Client: The target is a YkgJ family cysteine cluster protein from Planctomycetota.

Target sequence: MAKPWWKDGLPFKCTQCGHCCRIEGYVWVNQKEIDALALQLELTPEDFESKFVRQVGRRKSLIEKLNHECIFWEDGCTVYESRPTQCKTFPFWNQNLESLEEWLEVVEECPGSGTGVVYSAKEIDELRQGRGETNKS

Starting binder sequence: SREGRAIARAALGREVSPLETEIARVFLDFYYREGRLPFVSDWYRAAHREILGGRGSRRQRRILRRYVAPVWLAVHEEMKRLLAQ

The structures and effects on binding are computed, so they are presumably reasonable estimates, but none is measured.

What does S41A do to the binder?

Consultant: The modelled interaction gets stronger. Ser41, in the binder's third helix, lies against the target's Val107 and Gly114 and hydrogen-bonds to the Gly114 backbone. Alanine gives up that bond but keeps both neighbours, and binder Arg45 gains a hydrogen bond to the backbone of target Val107. A small nonpolar side chain may simply sit better beside the valine. This variant becomes the working design.

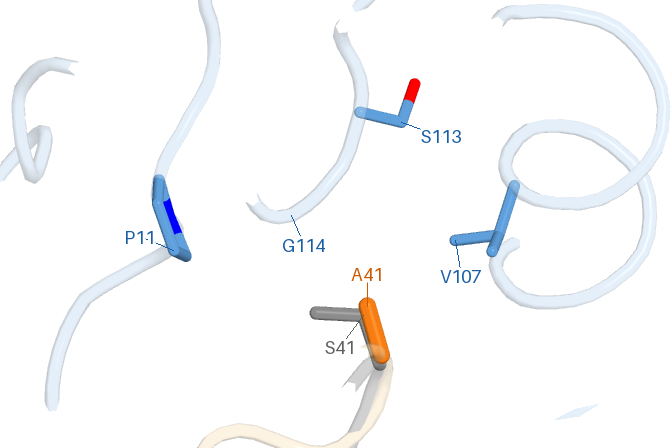
S41A, with the old side chain in gray, the new one in orange, and target Pro11, Val107, Ser113 and Gly114 in blue. The close-ups each come from a single predicted structure, whose polar contacts are dashed; the text follows the consensus of the predictions, so the two can differ.

Client: What about adding S17D?

Consultant: Predicted affinity is about the same. Position 17 is in a binder loop, where neither serine nor aspartate keeps in contact with the target, so the new charge has no evident partner there. The working design keeps Ser17.

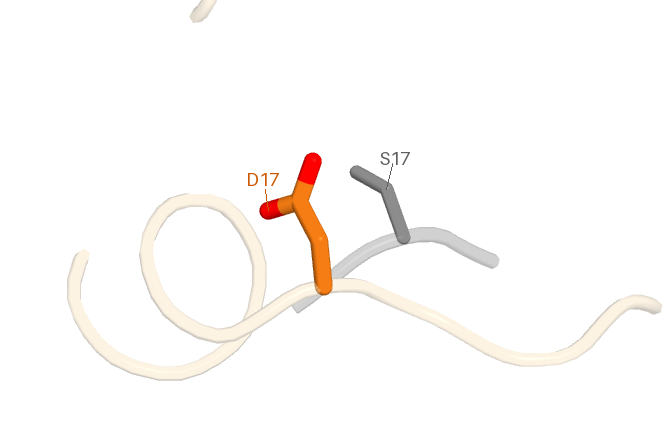
S17D, with no target residue near enough to be drawn.

Client: How does R65Y fare?

Consultant: It brings a large predicted loss. Arg65, in the binder's fourth helix, rests on target Leu104 and forms a salt bridge with target Glu108. The tyrosine variant cannot be placed reliably on the target, so its contacts are unknown. Losing the positive charge opposite Glu108 is a plausible cause, and Arg65 stays.

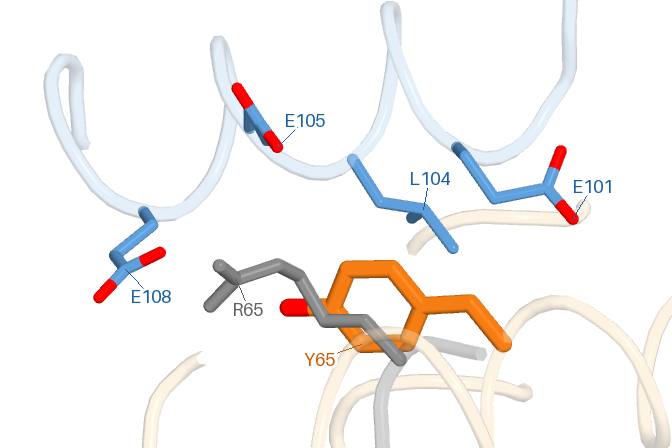
R65Y beside target Glu101, Leu104, Glu105 and Glu108.

Client: And R65E, at the same position?

Consultant: That comes out far behind the working design in the prediction and is dropped. Again there is no trustworthy bound arrangement to inspect. In the earlier arrangement, glutamate would face a target helix carrying Glu101, Glu105 and Glu108, so it probably replaces attraction with repulsion.

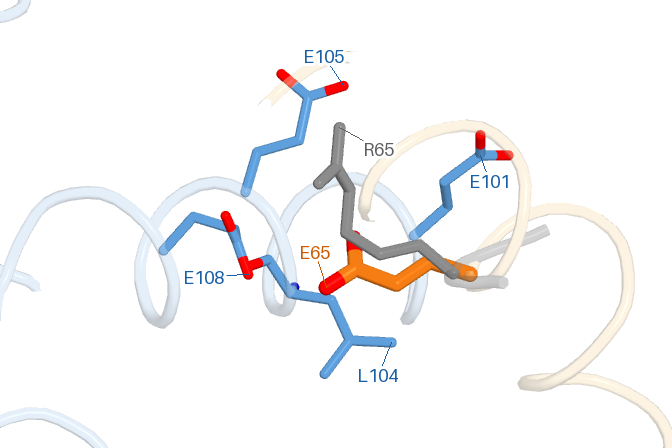
R65E laid onto the earlier design's pose, with target Glu101, Leu104, Glu105 and Glu108.

Client: What happens with R45S?

Consultant: It is predicted to diminish binding sharply. Arg45 reaches from the binder's third helix to hydrogen-bond with the target backbone at Val107 and Ser113. Serine is probably too short to do that, but the variant's position on the target is too uncertain to show whether those bonds account for the loss. The working design retains Arg45.

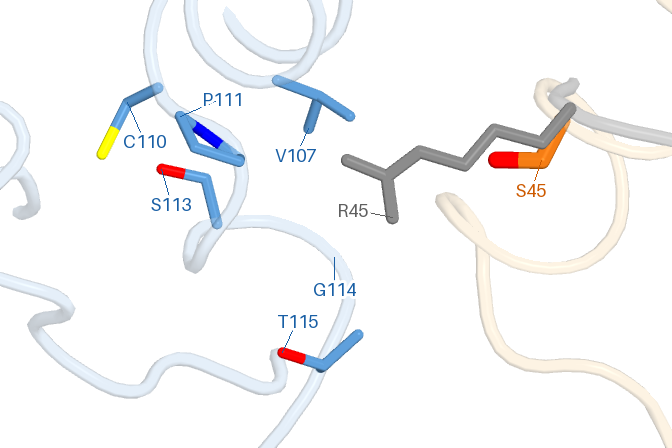
R45S near target Val107, Cys110, Ser113 and Gly114.

Client: What does V40P do?

Consultant: It gives a predicted gain. Val40, at the start of the binder's third helix, touches target Leu100 and Leu104. Proline keeps Leu100 and trades Leu104 for Leu10, on a target strand. Proline is often well tolerated in a helix's first turn, and its compact ring may suit this nonpolar spot while stiffening the backbone. V40P joins S41A in the working design.

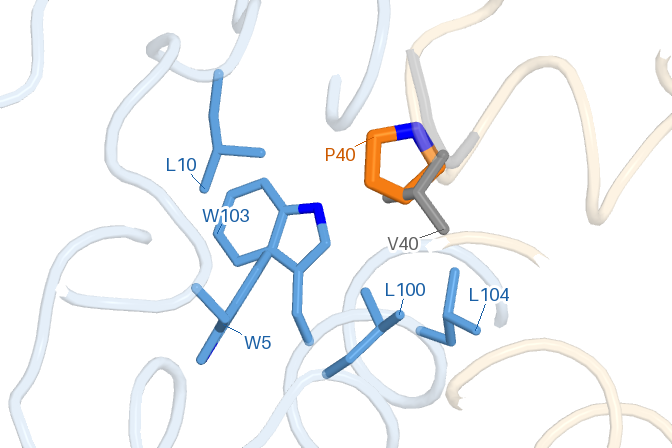
V40P among target Trp5, Leu10, Leu100, Trp103 and Leu104.

Client: How about W43L?

Consultant: Predicted affinity is higher. Neither tryptophan nor leucine at this third-helix position makes lasting contact with the target, and nearby binder Ala41 loses its contact with target Gly114. The contacts don't explain the gain, though an effect on the binder's own packing is possible. W43L is carried forward with V40P and S41A.

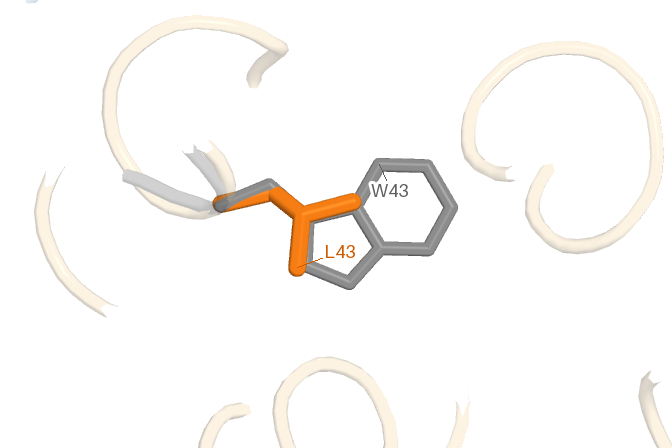
W43L, with no target residue within drawing range.

Client: What is the effect of E77W?

Consultant: The modelled interaction gets weaker. Glu77, in the binder's fourth helix, forms a salt bridge with target Lys7 while sitting near the like-charged target Asp8. Tryptophan leans on Lys7 but cannot pair with its charge. Binder His76 gains a hydrogen bond to Asp8, and binder Ala41 touches target Gly114 again, yet these evidently don't compensate. A bulky ring may suit this charged loop poorly, and Glu77 stays.

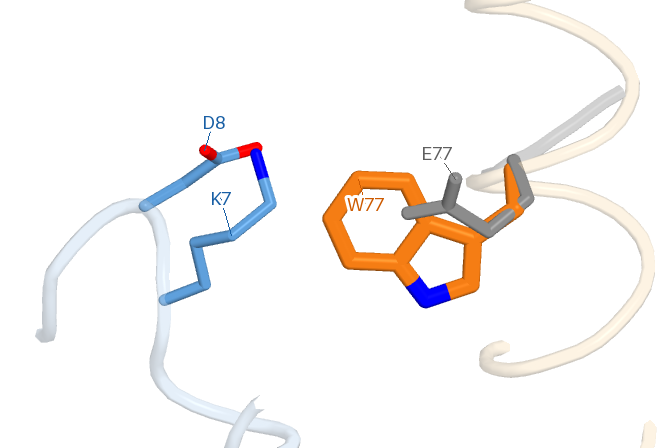
E77W opposite target Lys7 and Asp8.

Client: And F39T?

Consultant: This variant comes out behind in the prediction. Phe39, in the binder loop just before the third helix, spreads across target Gly9, Leu10, Pro11 and Val118. Threonine reaches only Pro11, and binder Pro40 also loses touch with target Leu10. The patch seems to need a broad nonpolar side chain to cover it, so Phe39 is kept.

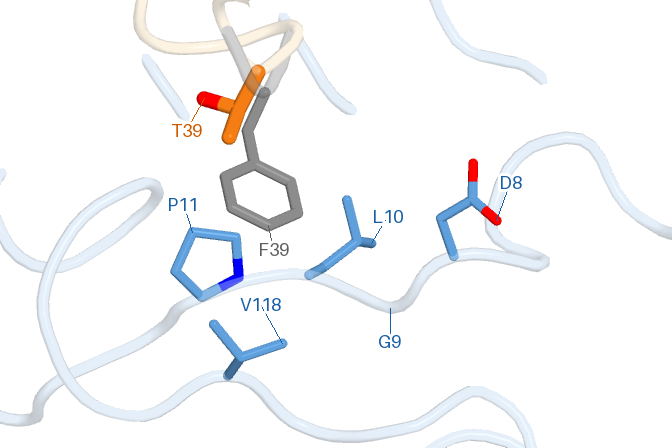
F39T with target Asp8, Gly9, Leu10, Pro11 and Val118.

Client: How does R45V compare?

Consultant: It is roughly level with the working design in the prediction. Binder Arg45 now hydrogen-bonds to the target backbone at Val107, Cys110 and Ser113, whereas valine has no persistent target contact. Meanwhile, binder Ala41 settles against target Gly114 and binder Arg61 against target Glu108, which may compensate.

Those backbone bonds therefore look dispensable here. The serine variant lacks V40P and W43L, so its different outcome could reflect either the side chain or the surrounding design. R45V is not adopted.

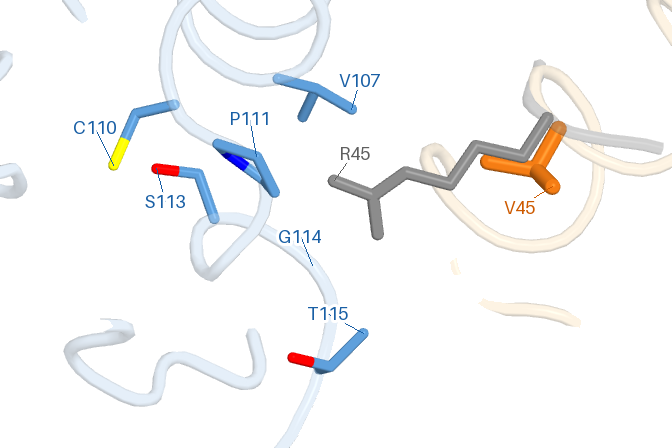
R45V beside target Val107, Cys110, Ser113 and Gly114.

Client: What about R65W?

Consultant: Predicted affinity is lower. In the working design, Arg65 lies along target Leu104 and Glu105 and pairs with the charge of target Glu108. Tryptophan touches all of these but makes no salt bridge. Binder Arg58 gains a bridge to target Glu105, while binder Arg66 loses its bridge to target Glu101. Together with tyrosine and glutamate, this suggests that position 65 needs a positive charge and that bulk is no substitute. The arginine remains.

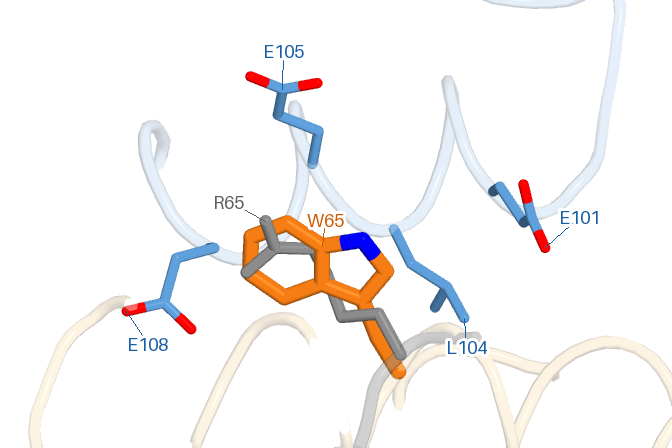
R65W facing target Glu101, Leu104, Glu105 and Glu108.

Client: What does the charge reversal K80E do?

Consultant: The modelled interaction is essentially unchanged. Lys80, in the binder's fourth helix, forms a salt bridge with target Asp8 and sits near the positive target Lys7. Glutamate reverses this, pairing with Lys7 and sitting near the negative Asp8. Binder Glu77 loses both its bridge to Lys7 and its unfavorable closeness to Asp8. With opposite charges side by side on the target, the trades appear to cancel. Lys80 stays.

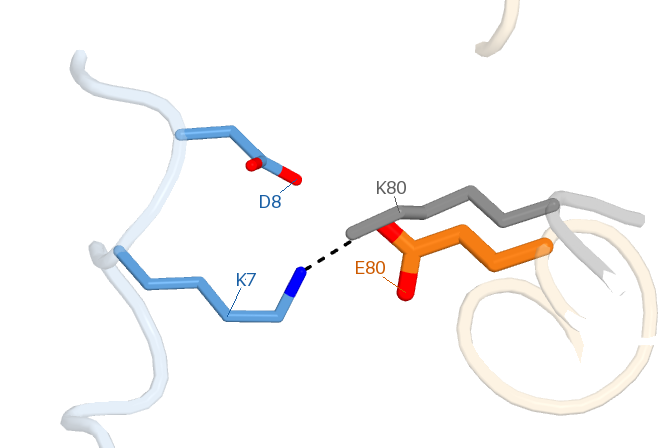
K80E near target Lys7 and Asp8.

Client: And V68L?

Consultant: There is no clear predicted gain or loss. Val68, in the binder's fourth helix, sits against target Leu104, which leucine only grazes despite being longer. Contacts appear between binder Ala41 and target Gly114 and between binder Arg61 and target Glu108, perhaps making up the difference. The working design keeps valine.

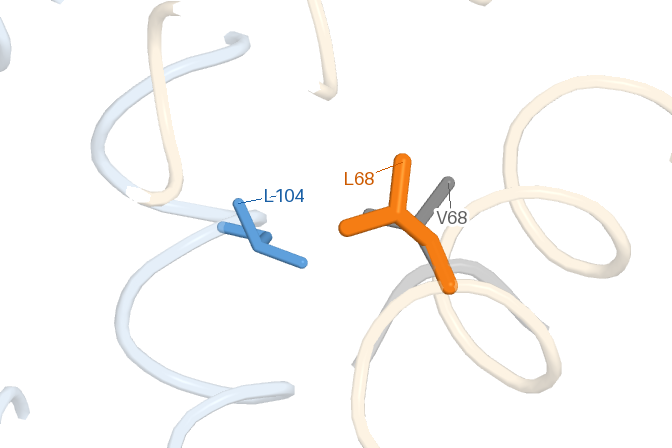
V68L next to target Leu104.

Client: How does R66K turn out?

Consultant: Predicted binding holds about steady. Arg66, also in the binder's fourth helix, lies against target Glu101 and forms a salt bridge with it. Lysine preserves the contact and the positive charge but not the bridge, which suggests that this pairing adds little. The change is not carried forward.

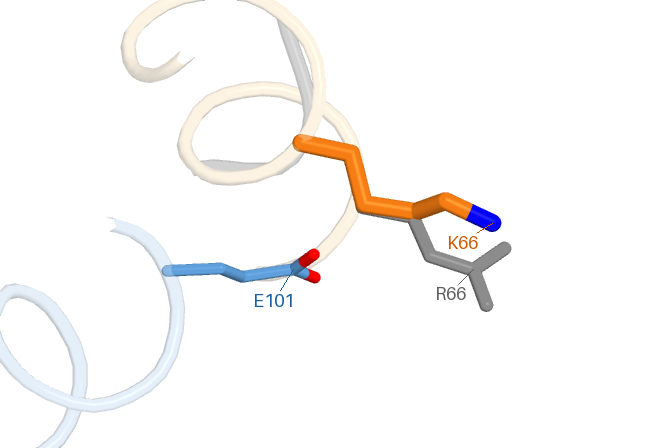
R66K beside target Glu101.

Client: And R66M, which removes the charge?

Consultant: It comes out about even in the prediction. Methionine loses the salt bridge and merely brushes target Glu101. Salt bridges at a protein's surface often contribute little because water competes for both partners, and that may apply here. Arg66 stays, though it appears much more replaceable than its binder neighbour Arg65.

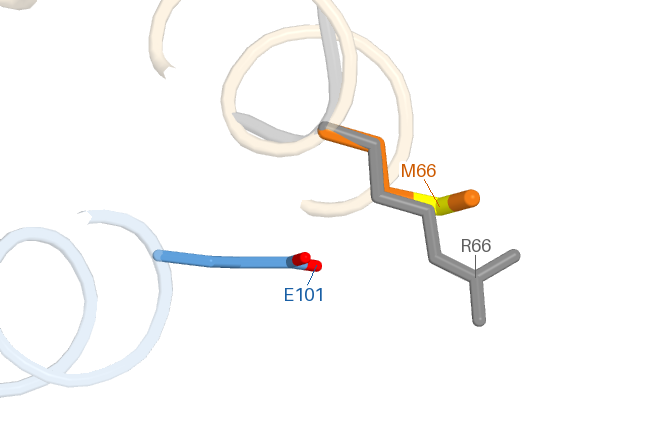
R66M with target Glu101.

Client: What happens with F39E?

Consultant: The result is a predicted loss. Glutamate keeps target Pro11 but gives up the phenylalanine's contacts with target Gly9, Leu10 and Val118. Binder Arg61 gains packing against target Glu108, apparently without making up for them. As with threonine, the likely problem is a smaller, polar side chain leaving a nonpolar patch uncovered. Phe39 is retained.

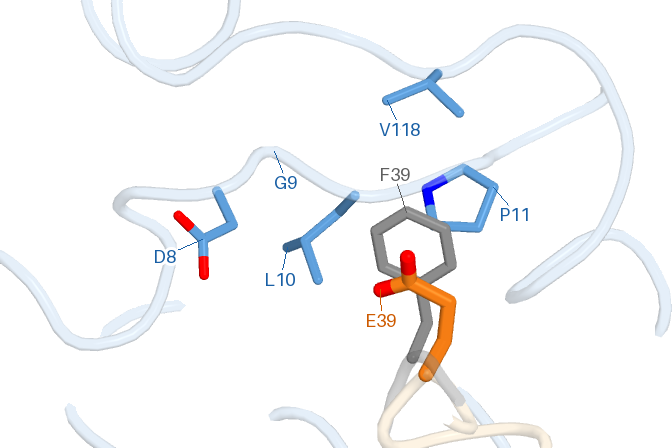
F39E near target Asp8, Gly9, Leu10, Pro11 and Val118.

Client: What about P40Y?

Consultant: It is predicted to diminish binding. Tyrosine keeps proline's contacts with target Leu10 and Leu100, adds target Trp103, Leu104 and Val107, and hydrogen-bonds to Trp103. However, binder Phe39 comes away from target Gly9, Leu10 and Val118. The large ring seems to gain its contacts at its neighbour's expense, and any backbone stiffening from proline is lost too. Pro40 stays.

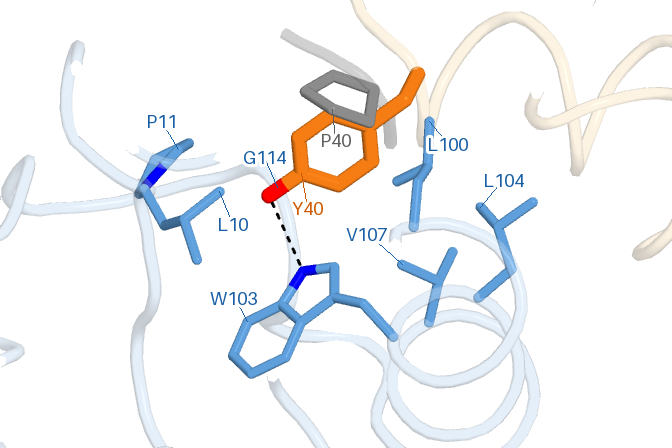
P40Y among target Leu10, Leu100, Trp103, Leu104 and Val107.

Client: How does R45N fare?

Consultant: Predicted affinity hardly moves. Asparagine loses arginine's hydrogen bonds to the target backbone at Val107, Cys110 and Ser113 and makes only glancing contact with Val107. Binder Arg61 again gains packing against target Glu108. Like valine, it suggests that this design can do without those bonds. The working design is unchanged.

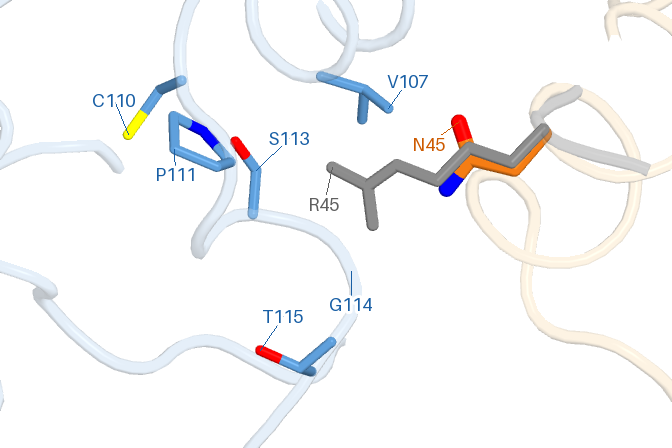
R45N with target Val107, Cys110, Ser113 and Gly114.

Client: Which design is best overall?

Consultant: The working design carrying V40P, S41A and W43L, which comes out far ahead of the start in the prediction and has a confidently modelled interface.

Its sequence: SREGRAIARAALGREVSPLETEIARVFLDFYYREGRLPFPADLYRAAHREILGGRGSRRQRRILRRYVAPVWLAVHEEMKRLLAQ

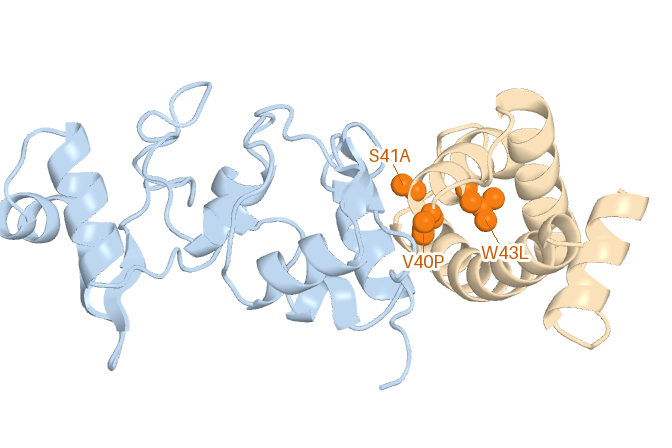
The whole final complex, with the target in pale blue, the binder in pale orange, and side chains that differ from the start as orange spheres.

Client: What does this target want from a binder?

Consultant: The predictions favor a closely fitted nonpolar patch with a well-placed positive charge beside it. At binder position 39 they prefer a broad nonpolar ring, with phenylalanine covering target Gly9, Leu10, Pro11 and Val118. Next to it they prefer compact residues: Pro40 against target Leu10 and Leu100, and Ala41 against target Val107. Leucine is favored over tryptophan at binder position 43, for reasons the contacts don't reveal.

The charge that appears most important is binder Arg65, paired with target Glu108, which binder Tyr44 and Arg61 also engage. Binder Ala69, Trp72 and Leu73 gather around target Leu100, though no variant tests them, Tyr44 or Arg61. At the target's charged loop, binder Glu77 is favored over tryptophan.

There is predicted latitude at binder positions 17, 66, 68 and 80. Position 45 accepts valine or asparagine in the final design, although serine brings a large predicted loss in an earlier one. The predictions argue against smaller polar residues at 39, a bulky ring at 40 or 77, and aromatic or acidic replacements at 65, even where the new side chain touches more of the target.